Mutations in a minibinder against alkyl hydroperoxide reductase C

The binder covered a surface of alkyl hydroperoxide reductase C made up of a short helix bearing aromatic and aliphatic side chains, the edge of a strand, and surrounding loops with both nonpolar and charged groups. All structures were computed, and each effect described here reflects how a modelled interface was rated, with nothing measured.

Target sequence: MLTVGDKFPSFQLTAVKGGPEGLNMNTAFTEVSDASDAGKWKIVFFWPKDFTFVCPTEIVAFGKLNTDFSDRDAVVYGVSIDSEFVHMNWRTHHADLKDLPFAMLADIKRELSTACGILDKNAGVALRATFIVDPEGIIRFASVNDLNVGRNPQEVLRVLDALQTDELCPCNWKQGEEVLKPAA

Starting binder, 90 residues: GEEEEEADEGLSEEEREENRKKRRKQAKALEDSLDDMIPYLKKQGKEHIKYVFKLFEEFIKDFSKANGFSEKTAERLLERLKEVEEEALQ

Modelled complex:
Amino acid sequence: MLTVGDKFPSFQLTAVKGGPEGLNMNTAFTEVSDASDAGKWKIVFFWPKDFTFVCPTEIVAFGKLNTDFSDRDAVVYGVSIDSEFVHMNWRTHHADLKDLPFAMLADIKRELSTACGILDKNAGVALRATFIVDPEGIIRFASVNDLNVGRNPQEVLRVLDALQTDELCPCNWKQGEEVLKPAA
Amino acid sequence: GEEEEEADEGLSEEEREENRKKRRKQAKALEDSLDDMIPYLKKQGKEHIKYVFKLFEEFIKDFSKANGFSEKTAERLLERLKEVEEEALQ
């Protein structure tokens, strides 16, 4: 499993575009790579499979925070082993996913999930992993939940804020609170 | 035929050939992706599996129409979807 300080893997994946373009059967598909959105922070999160009960609650929650992430020069990529066709069909038919603002990447070959070390070997699906990747491609946060436990996207936003201060942030710190200043 | 020619009306022969290549590539990618639907969904229960495959039946019909797939291509995709569903329900 990759962790803090590791370089995020190179990748190139077909994706369903965020927003209304991703619902248009003629314009929905694009390519996203590690060179996409250069110079921005990346929030890369994985889920096991489309058309399941737990996964959409987390995806919707990340979607609701998309503007908060973009205001911090971060882009959100959602990833599963499902094809772009499955992603598009899910967005089209799930009321809470129709307006999803970020791309859904299709890790069909499991290459990215495997390279990150978060592929469940028995089920052949990604674990509930979340990475914050800085503009230089270095992992600054890594979290993995059990397949039955949903994530907390608000914690990801809190950690991003802390990382971007470039200061010592104490326990339970959140944006707007004092940071620690070591004595000179 | 009528199903493909409808989508390509007003295009040059070169443009029509590019569209046929694009359609074949998309249809193959969609067909290949159906094989990956079974794992993990079995844990969600048979009623959920049936629901998901019903949505894919509708998707294949709508996607085929929007992208100008022939009726024969759409039927082949639907037959493959049915085979995959039968396997998933076992």

The binder met this surface with its second and third helices. Each round mutated the template, meaning the best design so far, and was compared with it.

The first round, H48->R + L55->I, was predicted to diminish binding sharply. Binder H48 had hydrogen-bonded to the backbone of target F51 and rested against F53, while binder L55 lay on target F51 and H93. The longer arginine or the β-branched isoleucine may have fitted poorly, but the variant had no reliable pose to examine.

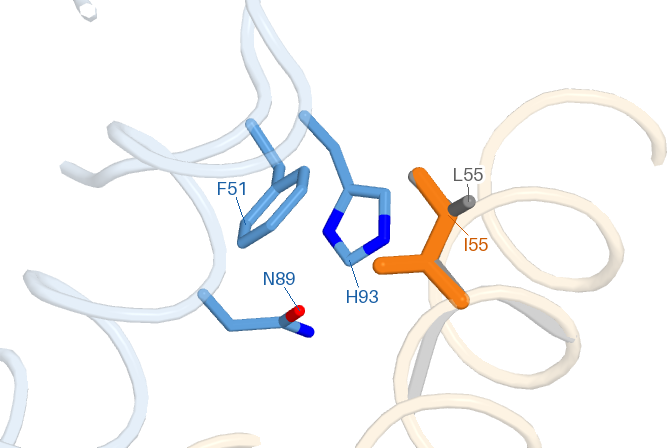
L55->I overlaid on the earlier pose near target F51, N89 and H93, with the old side chain gray, the new one orange and target residues blue. Each close-up shows one of several predicted models, with close polar atoms joined by dashes; the description keeps to bonds found in a majority of the models.

L30->Y + L41->W + L55->M scored far below the template. Binder L30 had touched target F85, whereas L41 had no steady partner. Added bulk or a more flexible side chain at 55 could have disturbed the packing, although the model could not place this binder with confidence.

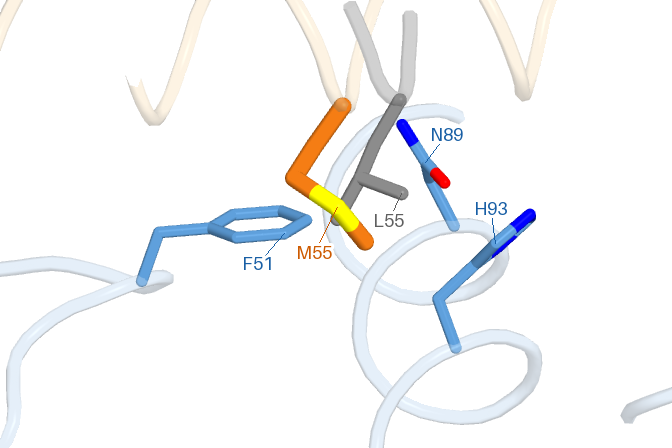
L55->M beside target F51, N89 and H93.

With F59->H + A66->L, predicted binding was greatly reduced. Binder F59 had sat among target M25, F85, M88 and N89, and A66 lay against target M25. No dependable pose emerged, but a polar imidazole would plausibly suit the largely nonpolar surroundings of position 59 less well than a phenyl ring.

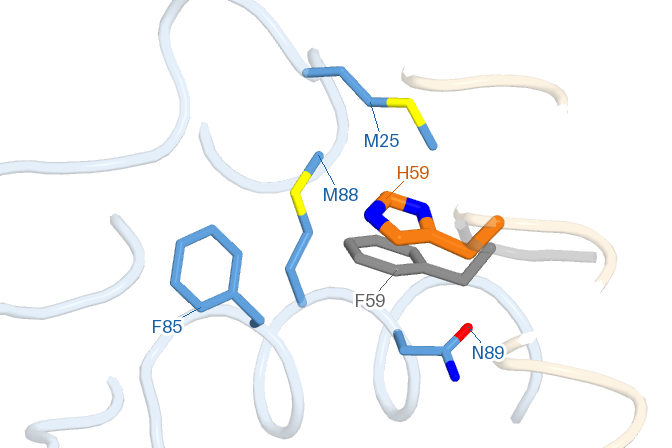
F59->H superimposed on the earlier pose among target M25, F85, M88 and N89.

L30->F + Q44->M + N67->V ranked much lower. Binder F30 still met target F85, but M44 gave up the glutamine's contact with target F53 and only grazed K49. Valine at 67 could not reproduce the asparagine's hydrogen bond to the target M25 backbone, and nearby, binder F63 lost target F29 and binder A66 lost target N26. These losses apparently outweighed new contacts from binder Y40 to target R110 and G124.

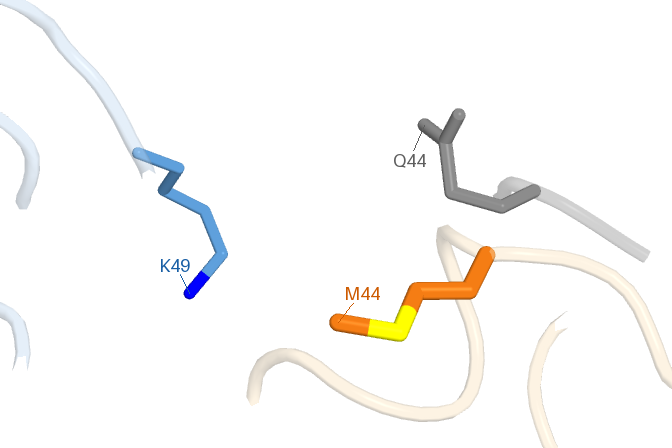
Q44->M near target K49, with the old binder laid onto the new pose.

Q26->L + P39->S + K43->F was predicted to boost binding substantially. Binder Q26 had only brushed target F85, whereas leucine packed against both F29 and F85, a natural match for an aliphatic side chain. Binder S39 scarcely reached target R110 and F43 had no steady partner, though removing a proline may have regularized the second helix. Binder D36 gained target I108, and binder Y40 traded target V125 for packing on I81 and a hydrogen bond to D82. The credit could not be divided, and all three mutations entered the template.

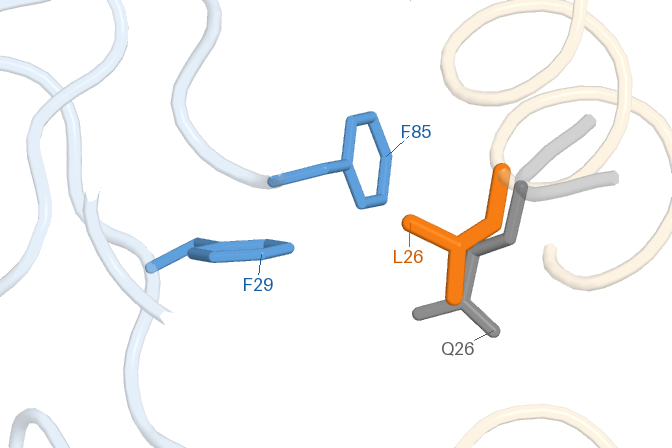
Q26->L beside target F29 and F85.

Predicted binding was reduced by Y40->F + E58->R + D62->L. Without its hydroxyl, binder residue 40 lost the hydrogen bond to target D82 and moved from I81 toward T52 and V125. Binder R58 found no steady partner, and L62 lay on target M25 as the aspartate had. The missing hydroxyl was a plausible cause, though binder S33 and D36 also lost contact with target S83 and I108, respectively.

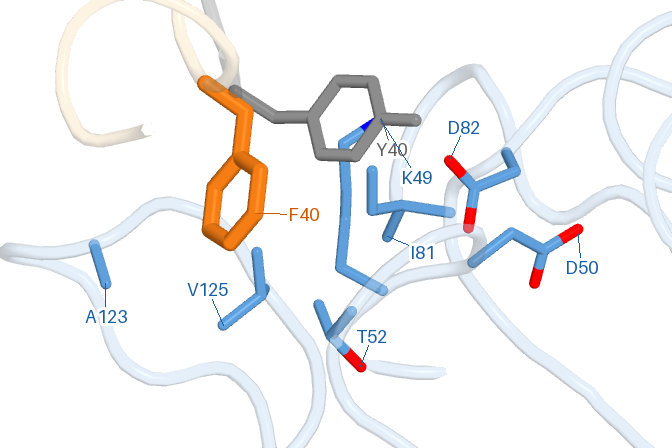
Y40->F among target K49, D50, T52, I81, D82, A123 and V125.

L30->F + F59->V was predicted to destabilize the complex severely. No credible pose was obtained. Binder F30 had been compatible with a defined pose earlier, so suspicion fell more on valine at 59, probably too short to span target M25, F85, M88 and N89.

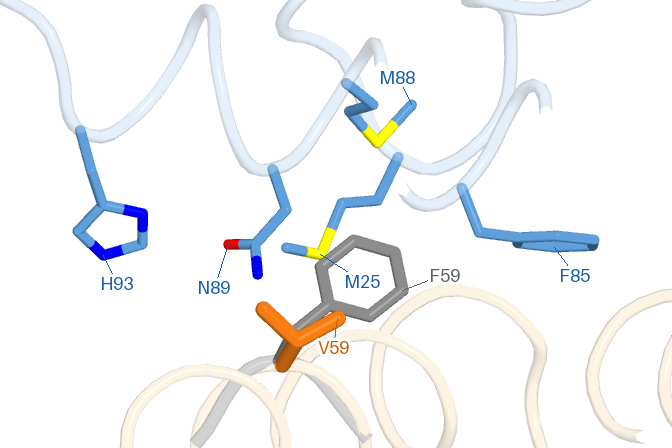
F59->V overlaid on the earlier pose near target M25, F85, M88, N89 and H93.

V52->I + A66->E scored below the template. Binder I52 kept the valine's contact with target F51. Glutamate at 66 hydrogen-bonded to target N26 but gave up the alanine's packing on M25, suggesting a poor exchange of nonpolar contact for polar. Farther away, binder L26 lost target F29, and binder Y40 lost target I81 and D82.

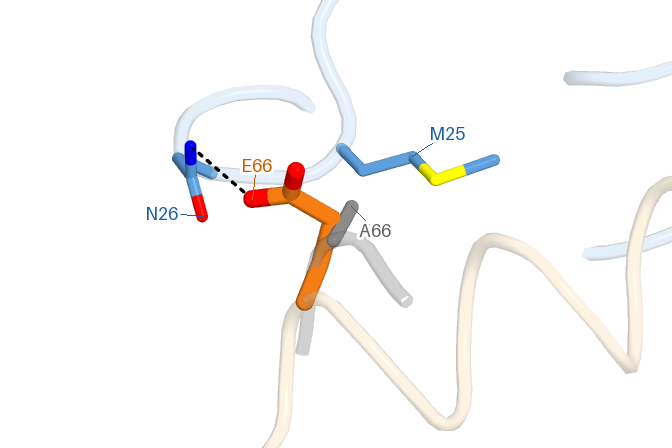
A66->E beside target M25 and N26.

For D36->S + F56->V, predicted binding fell steeply. Binder D36 had formed a salt bridge with target R110 and touched I108, while binder F56 covered target F85, V86 and N89. Losing either the charge or the ring could have been responsible, and the resulting pose was too uncertain to distinguish them.

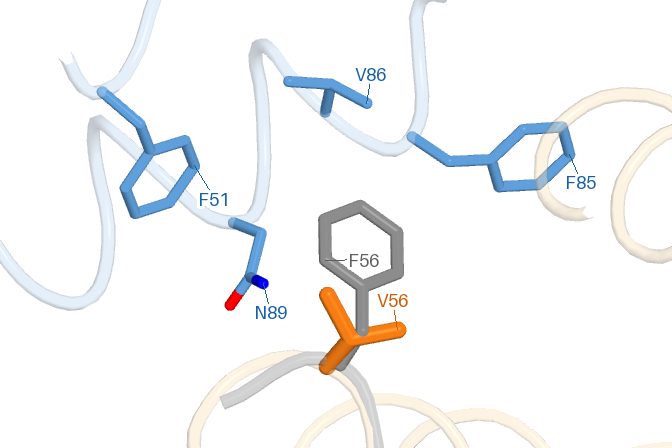
F56->V near target F51, F85, V86 and N89.

D32->Y + F56->L also ranked far lower. Binder D32 had been at the margin of target I108, where a tyrosine might have been crowded. Leucine kept position 56 nonpolar but removed its flat ring. Again, no trustworthy pose was available to test either explanation.

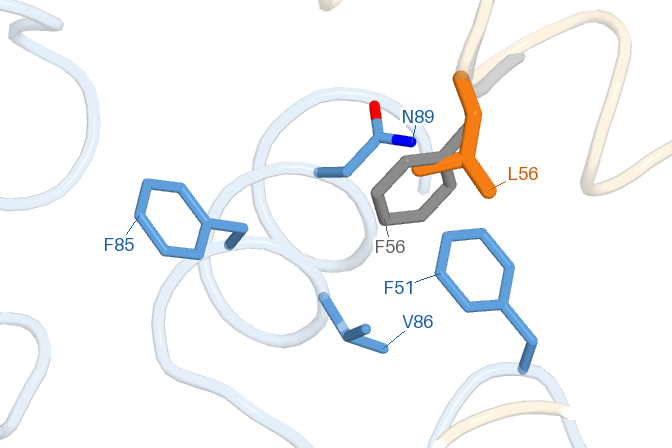
F56->L superimposed on the earlier pose near target F51, F85, V86 and N89.

L41->R + F56->H scored above the template. Binder residue 41 had no steady target contact before or after. H56 stayed on target F85 and V86 but released N89, so a smaller, more polar ring could evidently be accommodated. Along the second helix, binder S39 gained a hydrogen bond to target K49, binder F43 packed on target P48, and binder Y40 exchanged target I81 and D82 for a hydrogen bond to the D50 backbone. This resettling against the target loop may explain the gain, and both mutations were carried forward.

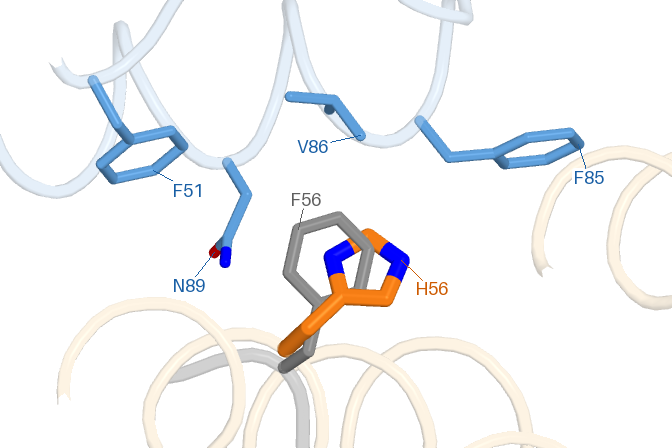
F56->H near target F51, F85, V86 and N89.

S39->D + D62->V + A66->H was predicted to diminish binding. Binder D39 replaced the serine's hydrogen bond to target K49 with a salt bridge to R110. Binder V62 and H66 both remained on target M25, and H66 hydrogen-bonded to target N26. These reasonable local contacts did not explain the decline, which may instead have reflected binder L26, M37 and F43 losing target F29, V86 and P48, respectively.

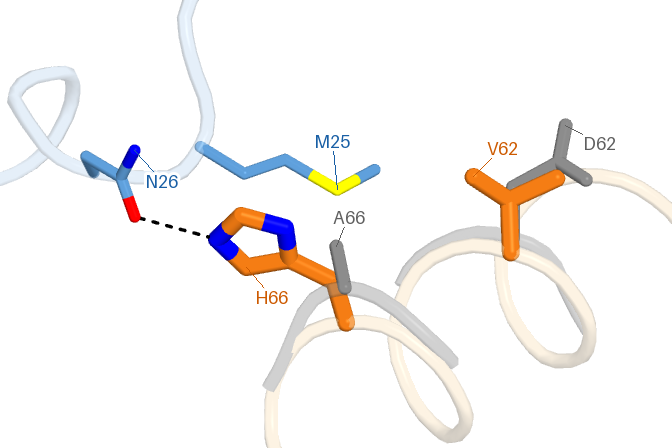
A66->H and D62->V beside target M25 and N26.

Predicted binding was essentially unchanged by L26->M + E57->D + K82->E. Methionine reached target F29 and F85 as leucine had, suggesting that either nonpolar chain could serve there. Binder positions 57 and 82 made no steady target contact, and binder N67 lost a hydrogen bond to target N26 at little apparent cost. The template was retained.

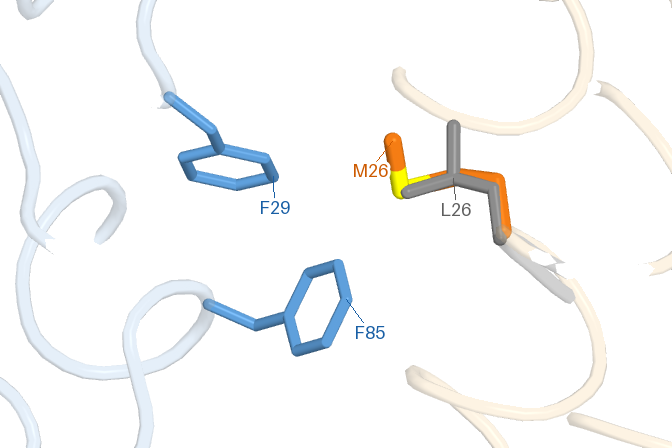
L26->M against target F29 and F85.

A29->V + L55->R + F59->M ranked well below the template, by a large margin. Binder V29 still touched target F85, and R55 preserved the leucine's contacts with target F51, H93 and N89. Binder M59, however, kept only target N89, relinquishing M25, F85 and M88, while binder L26, H56 and D62 also lost nonpolar partners. New contacts with target F51 and N89 did not compensate, consistent with a need for the broad phenyl ring at 59.

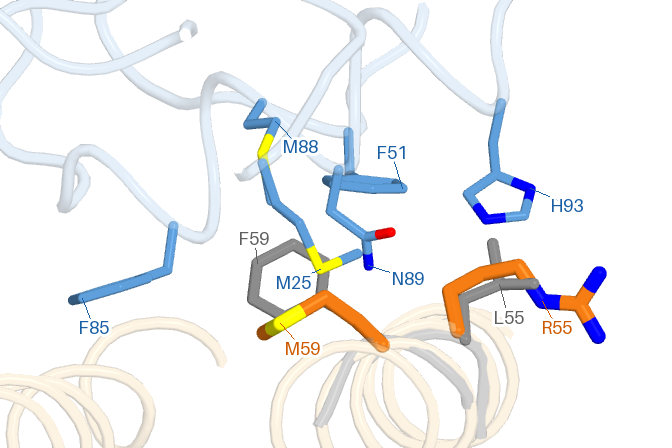
F59->M and L55->R among target M25, F51, F85, M88, N89 and H93.

F43->K + H56->F, which restored two starting residues, was predicted to destabilize the complex. Binder F43 had by then covered target P48, K49 and V125, whereas lysine engaged none of them steadily. F56 regained target N89, and binder Y40 returned to target I81 and D82, but the hydrogen bonds from binder S39 and Y40 to target K49 and D50 disappeared. The result supported F43 and H56 as a pair without separating them.

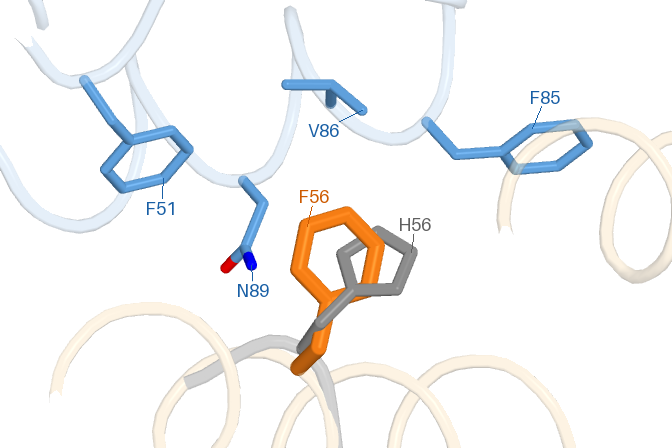
H56->F near target F51, F85, V86 and N89.

The best design overall carried Q26->L + P39->S + L41->R + K43->F + F56->H. It ranked far higher than the starting binder, and its interface was predicted with confidence.

Final binder: GEEEEEADEGLSEEEREENRKKRRKLAKALEDSLDDMISYRKFQGKEHIKYVFKLHEEFIKDFSKANGFSEKTAERLLERLKEVEEEALQ

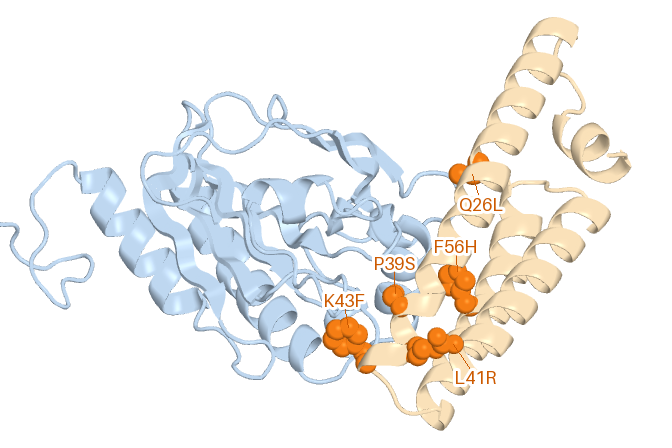
The whole final complex, with the target pale blue, the binder pale orange and side chains that differ from the start shown as orange spheres.

Although no mutation was tested alone, the predictions favored thorough nonpolar coverage of target M25, F29, F85 and M88. Binder F59 and F63 supplied this, supported by leucine or methionine at 26, L30, and small alanines at 29 and 66. Against target F85 and V86, position 56 fared best with a ring, histidine in the leading design. Along the target loop from P48 to F53, the preferred binder offered S39, Y40 and H48 for hydrogen bonding, and F43, V52 and L55 for packing. At the edges, binder D36 paired with target R110, and binder N67 bonded to the target M25 backbone.

The same predictions argued against replacing binder F59 or L55, putting valine or leucine at 56, enlarging A66, or stripping the polar groups from 36, 40 and 67. New salt bridges and hydrogen bonds did not rescue designs that lost packing elsewhere.